The surface covered by this binder, a nanobody, was a stretch of strands and loops where exposed leucine, isoleucine and tyrosine side chains lay alongside a proline, a histidine and several charged residues. It belonged to a ricin B lectin domain-containing protein from Rhizopogon. All structures and binding changes described here were computed, not observed in experiments.

Target sequence: MDGLPDERGYYIGSTESSHSGEPLWANLDDKGVTSAGPEKKTVWSMHYLDRKKGICYFGHPESGGYGGIHHEERDARRMEEPQHWIIKKGDDGYIVTREFDGEELFAHVDKDGKVSASATHHSWVFEPANEK

Starting nanobody: EVQLQESGGGLVQAGGSLRLSCAASGRTSSIIAMGWFRQAPGKEREFVAEIVWSSGNTYYADSVKGRFTISRDNAKNTVYLQMNSLKPEDTAVYYCAAATSDNPQYKYWGQGTQVTVSS

Numbering runs sequentially along each chain, not by an antibody scheme. Mutated residues are always the binder's, and the residues they touch are the target's. Each trial was built on and compared with the reference, the best design up to that point.

Trial 1 combined V52T and S54D in CDR2 with P104G in CDR3. V52 rested on target L49, S54 grazed Y48 and L49, and P104 lay against I55 and I86, its backbone hydrogen-bonded to H84. For these mutations, predicted binding was far higher, and all three entered the reference. T52 still met L49, D54 made no lasting contact, and G104 kept only the hydrogen bond. Binder Q105 reached target E99 and binder S101 traded packing for a backbone hydrogen bond to target K53, while binder D102 lost its salt bridge to that lysine. Glycine's flexibility may have let CDR3 settle better, though its contribution was not isolated.

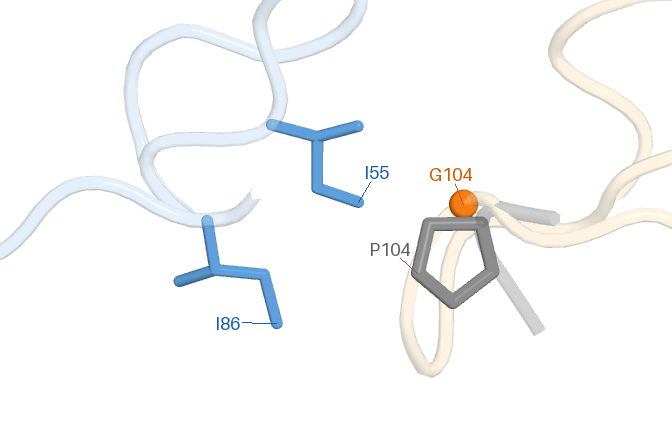
P104G beside target I55 and I86, with the old side chain gray, the new one orange and target residues blue. In every panel, a dashed line is a polar contact in that particular model; the text follows the consensus of the predictions, so the two can differ.

Trial 2 made I32N, T52N and G104A. I32, in CDR1, lay against target L49 and I55, T52 shared L49, and G104 bonded to H84. In their presence, modelled binding appeared greatly diminished. The nanobody docked differently, with N32 grazing T120, N52 grazing E16, and A104 bonding backbone to backbone with A119. Polar asparagines probably suited the hydrophobic patch around L49 poorly.

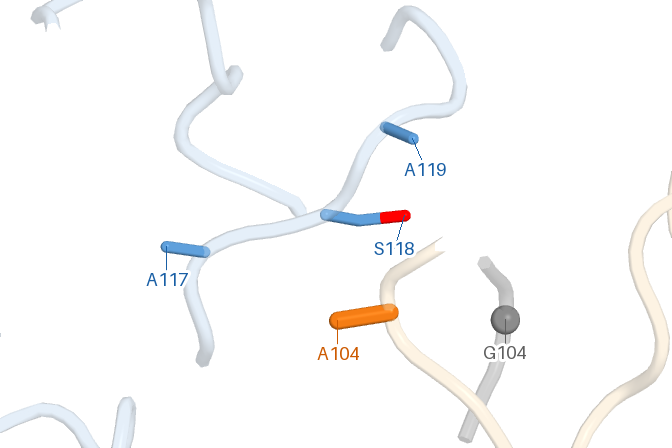
G104A near target A117, S118 and A119, with the old binder laid onto the new pose.

Trial 3 changed CDR3 through A99V, N103S and Q105I. A99 brushed target H84, and N103 brushed I55, I86 and E99. Q105 leaned on R98 and E99 and hydrogen-bonded to the E99 backbone. This set tended to worsen predicted binding severely, leaving no reliable placement to interpret. Isoleucine lacks glutamine's hydrogen-bonding amide, which may have contributed.

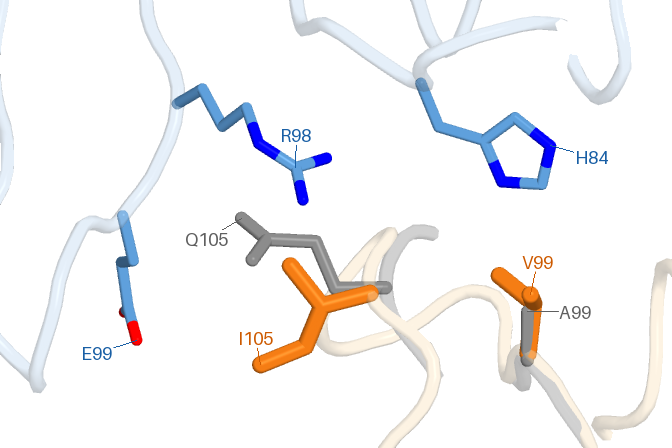
Q105I and A99V laid onto the reference pose, beside target H84, R98 and E99.

Trial 4 paired S29F, at a CDR1 position with no lasting contact, with Q105L, against target R98 and E99. Once these were introduced, the nanobody was predicted to bind more loosely. F29 stayed unengaged, and L105 kept the packing without the hydrogen bond. Binder S101 also lost its bond to target K53. The missing bonds were a plausible cause.

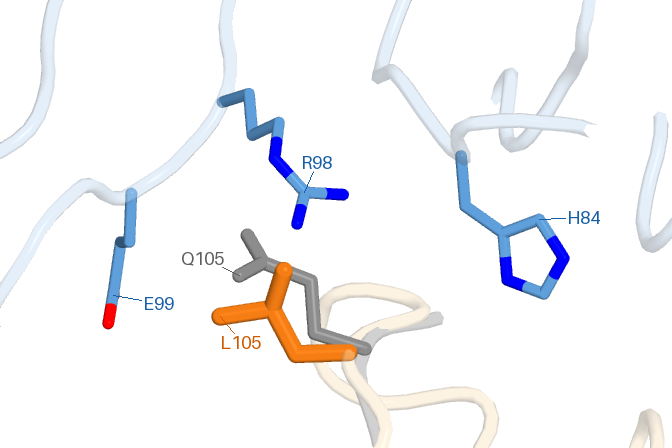
Q105L beside target H84, R98 and E99.

Trial 5 made T52L, G104P and Y106F. T52 touched target L49, while G104 bonded to H84 and Y106, also in CDR3, rested on it. The computed verdict was strongly unfavorable. Yet L52 added Y57, P104 regained I55 and I86, F106 kept H84, and the original contacts with target K53 returned. These contacts did not explain the loss, a reminder that more contact need not mean a better design.

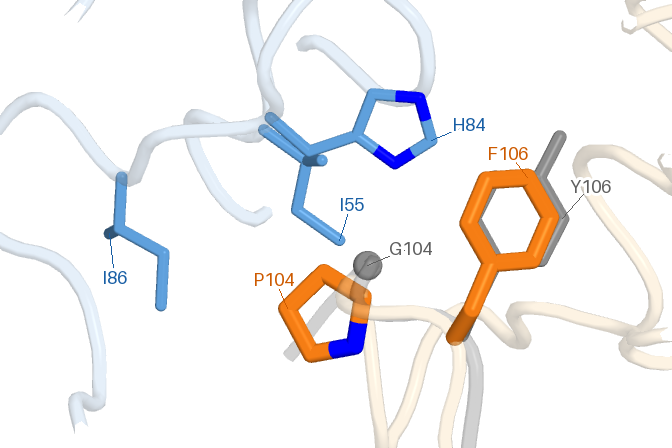
G104P and Y106F beside target I55, H84 and I86.

Trial 6 joined D102H with Q105Y. D102 grazed target K53, and Q105 engaged R98 and E99. For this pair, predicted binding was far lower. No dependable pose emerged, so a poor fit of the bulky rings remained only a guess.

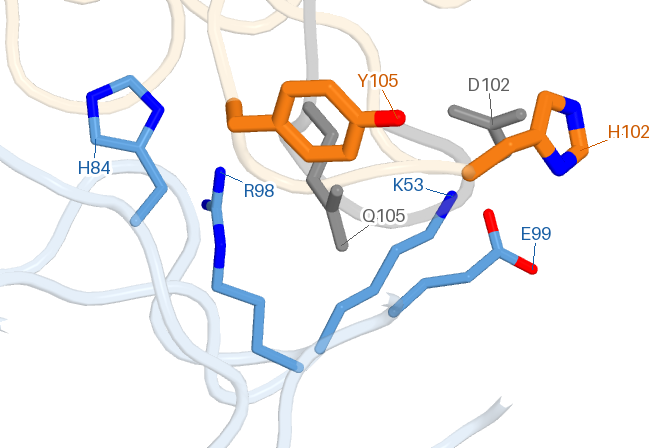
Q105Y and D102H beside target K53, H84, R98 and E99.

Trial 7 altered CDR2 with E50Y, N57T and Y59R. E50 hydrogen-bonded to target H84, and binder N57 brushed target Y57. Y59 bonded to that tyrosine and lay against it, Y66 and P82. With these present, modelled binding appeared essentially unaffected, and the reference stayed. Y50 kept the H84 bond and added packing on P82 and H84, but T57 and R59 let go of Y57. Binder Y106 and D62 stopped packing against target H84 and E80, respectively. Gains and losses may have cancelled.

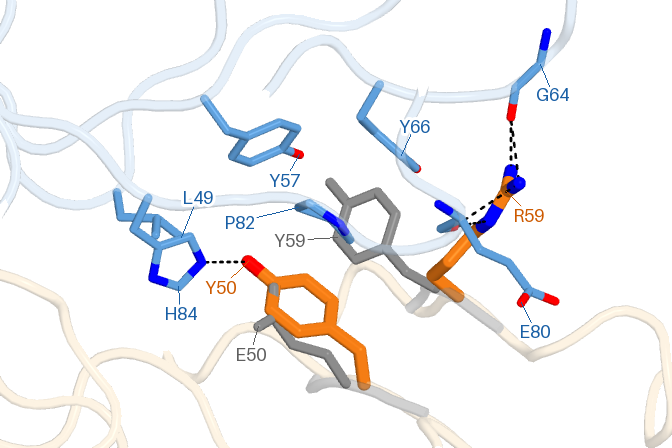
Y59R and E50Y among target L49, Y57, G64, Y66, E80, P82 and H84.

Trial 8 made I32L and Y59M. I32 sat on target L49 and I55, and Y59 on Y57, Y66 and P82. This pair tended to improve predicted binding, and both were carried into the reference. L32 additionally reached D50, M59 kept the tyrosine's packing partners without its hydrogen bond, and binder F47 gained contact with target P82. That bond seemed dispensable, and a better hydrophobic fit at either position could explain the gain.

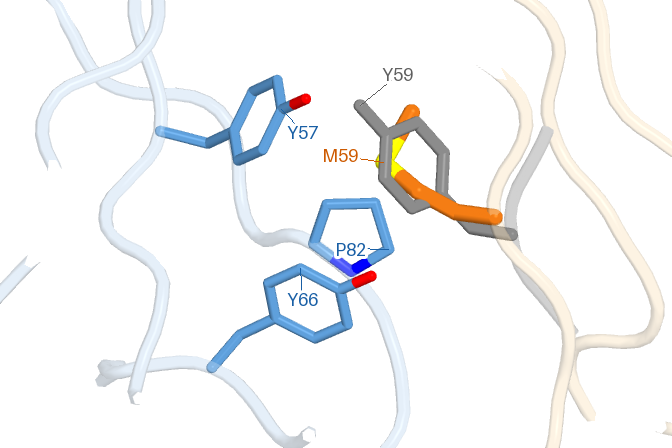
Y59M beside target Y57, Y66 and P82.

Trial 9 combined E50R, S101G and K107N. E50 bonded to target H84, the S101 backbone bonded to K53, and K107, in CDR3, had no regular partner. Once mutated, the nanobody was expected to bind far more loosely. It could not be placed with confidence. Charge reversal at position 50 or a slacker CDR3 might have been responsible.

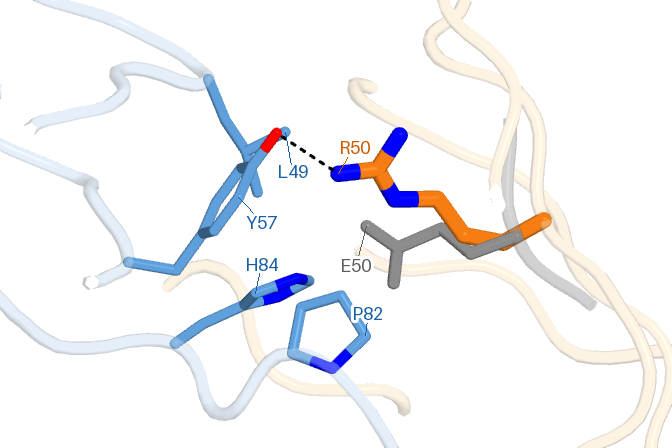
E50R beside target L49, Y57, P82 and H84.

Trial 10 made A99Q, G104V and Y106H around target H84, which A99 brushed, G104 bonded to and Y106 rested on. The predicted verdict was heavily unfavorable, with no trustworthy pose. Branched valine may have disfavored a backbone shape open to glycine, though any of the three could have mattered.

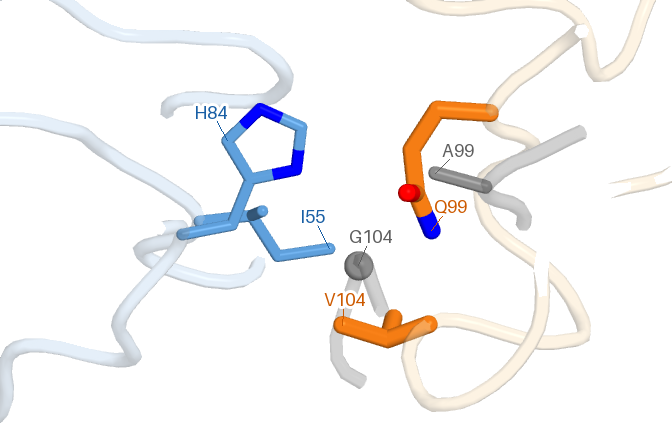
G104V and A99Q beside target I55 and H84.

Trial 11 paired E50R with D102E, where E50 bonded to target H84 and D102 grazed K53. For these, computed binding was much lower. R50 lost the bond and only skimmed Y57 and P82, while E102 had no steady partner. Binder K107 gained a salt bridge to target E99, but binder F47, T52 and M59 came off target P82, L49 and Y57, respectively. The long, positive arginine probably disturbed its neighbors' packing.

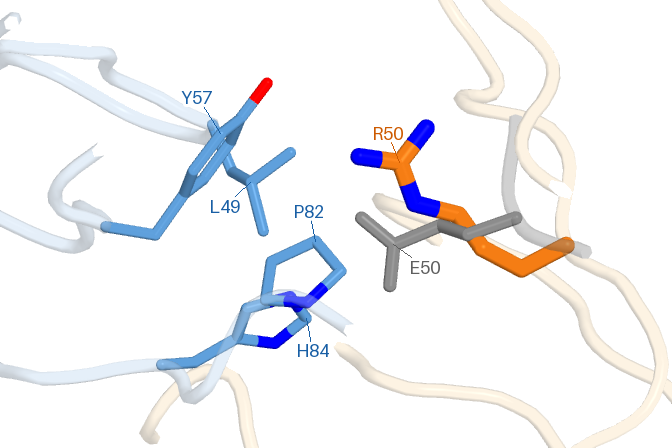
E50R among target L49, Y57, P82 and H84.

Trial 12 made D102N, near target K53, and Y106S, where the ring lay on H84. In their presence, predicted binding appeared sharply diminished. N102 grazed K53 and I55, and S106 made no lasting contact. Binder T52 left target L49, although framework F37 reached target E81. Serine was probably too small to stand in for the ring.

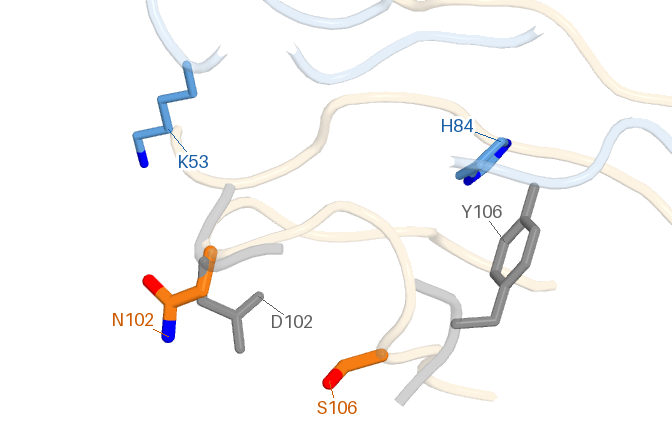
D102N and Y106S beside target K53 and H84.

Trial 13 combined T52D, M59L and S101K. T52 touched target L49, M59 lay on Y57, Y66 and P82, and S101 bonded to K53. Together they tended to worsen modelled binding greatly. The new residues kept those contacts, but the pose shifted and binder L32 lost target D50. Placing a charged aspartate against a leucine may have been costly.

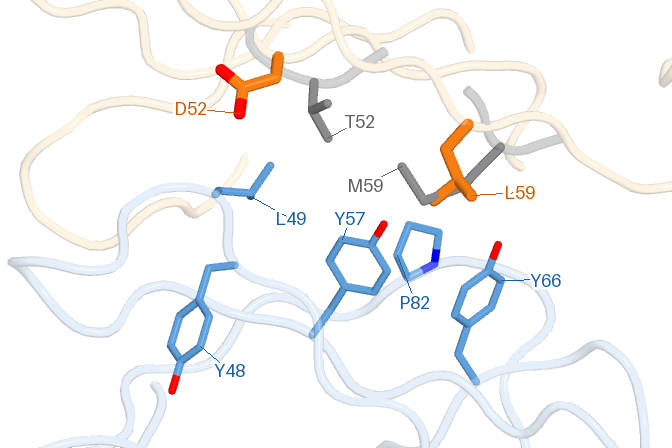
M59L and T52D beside target Y48, L49, Y57, Y66 and P82.

Trial 14 made L32V and A99Q. L32 covered target L49, D50 and I55, and A99 brushed H84. Once both were in place, the nanobody was predicted to bind much more loosely, and its position became uncertain. Valine may have been too short, or glutamine too large.

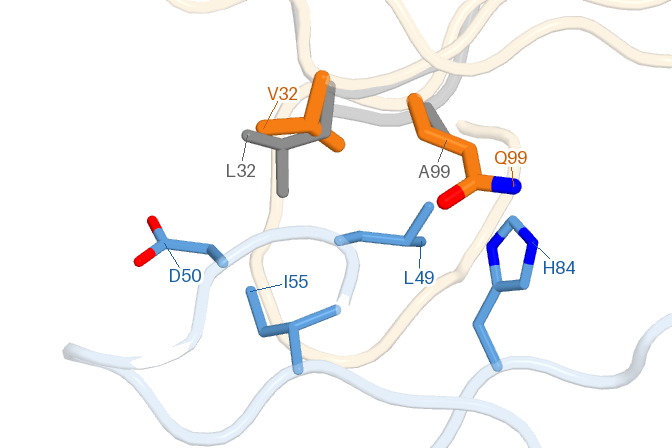
L32V and A99Q laid onto the reference pose, beside target L49, D50, I55 and H84.

Trial 15 combined N57Y, S101V and D102Q. N57 brushed target Y57, S101 bonded to K53, and D102 grazed that lysine. The computed verdict was strongly unfavorable. The new tyrosine found no steady partner, V101 kept the backbone bond, and Q102 skimmed K53 and I55. Such small contact changes left the result unexplained.

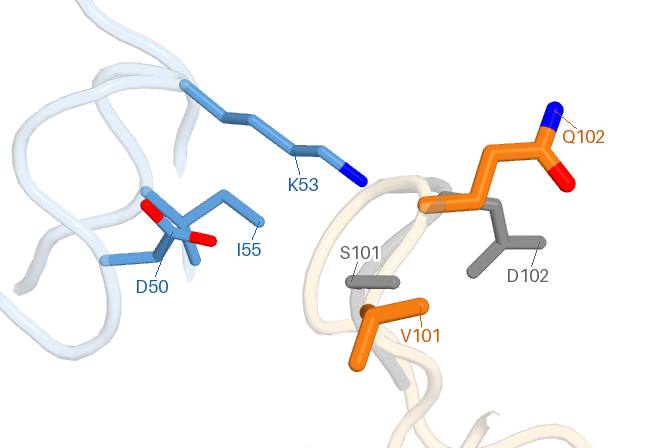
S101V and D102Q beside target D50, K53 and I55.

Trial 16 made N103S, G104P and Q105P. N103 brushed target I55, I86 and E99, G104 bonded to H84, and Q105 engaged R98 and E99. For this set, predicted binding was far lower, and no reliable pose was found. Consecutive prolines probably restricted the loop, besides removing the glutamine's amide.

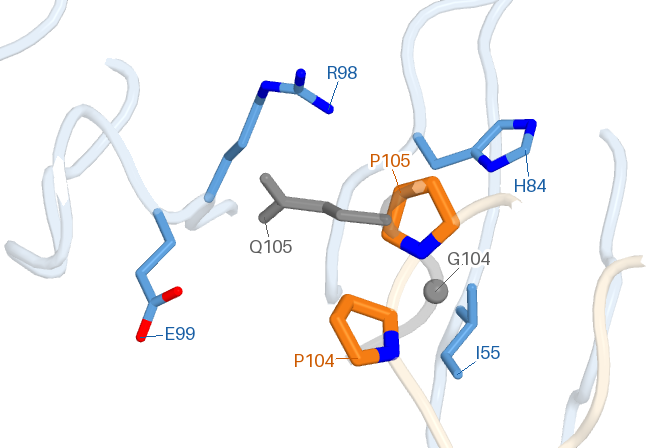
Q105P and G104P beside target I55, H84, R98 and E99.

The best design overall came from trial 8. It carried I32L, V52T, S54D, Y59M and P104G, had a confidently modelled interface, and was predicted to bind far better than the start.

Final nanobody: EVQLQESGGGLVQAGGSLRLSCAASGRTSSILAMGWFRQAPGKEREFVAEITWDSGNTMYADSVKGRFTISRDNAKNTVYLQMNSLKPEDTAVYYCAAATSDNGQYKYWGQGTQVTVSS

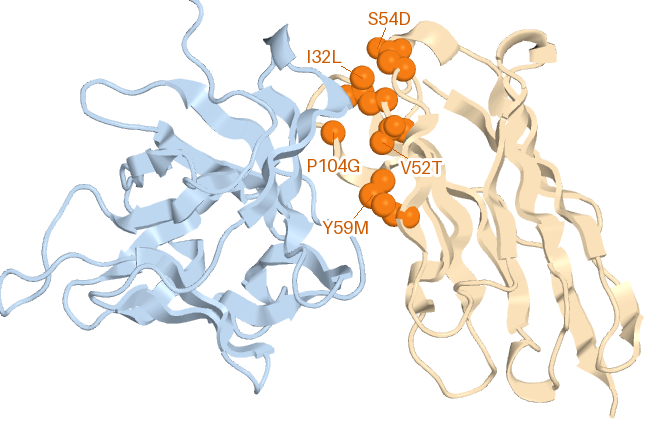
The whole final complex, with the target pale blue, the binder pale orange and side chains that differ from the start as orange spheres.

Against this target, the predictions favored leucine at binder position 32 and a small, uncharged threonine at 52 over the patch around target L49, and flexible methionine at 59 against target Y57, Y66 and P82. Target H84 was best served by a hydrogen-bonding side chain at 50, glycine's backbone at 104 and tyrosine's ring at 106. Binder Q105 supplied an amide for the target's E99 backbone, and binder S101 a backbone bond to target K53. Framework F47 covered target E81 and P82, and framework D62 formed a salt bridge with target R78.

Because mutations always came in groups, these preferences remained inferences. With that caution, the predictions favored avoiding arginine at 50, shorter or polar residues at 32, aspartate, asparagine or leucine at 52, larger residues at 99, and replacements within the CDR3 stretch from S101 to Y106 once glycine occupied 104.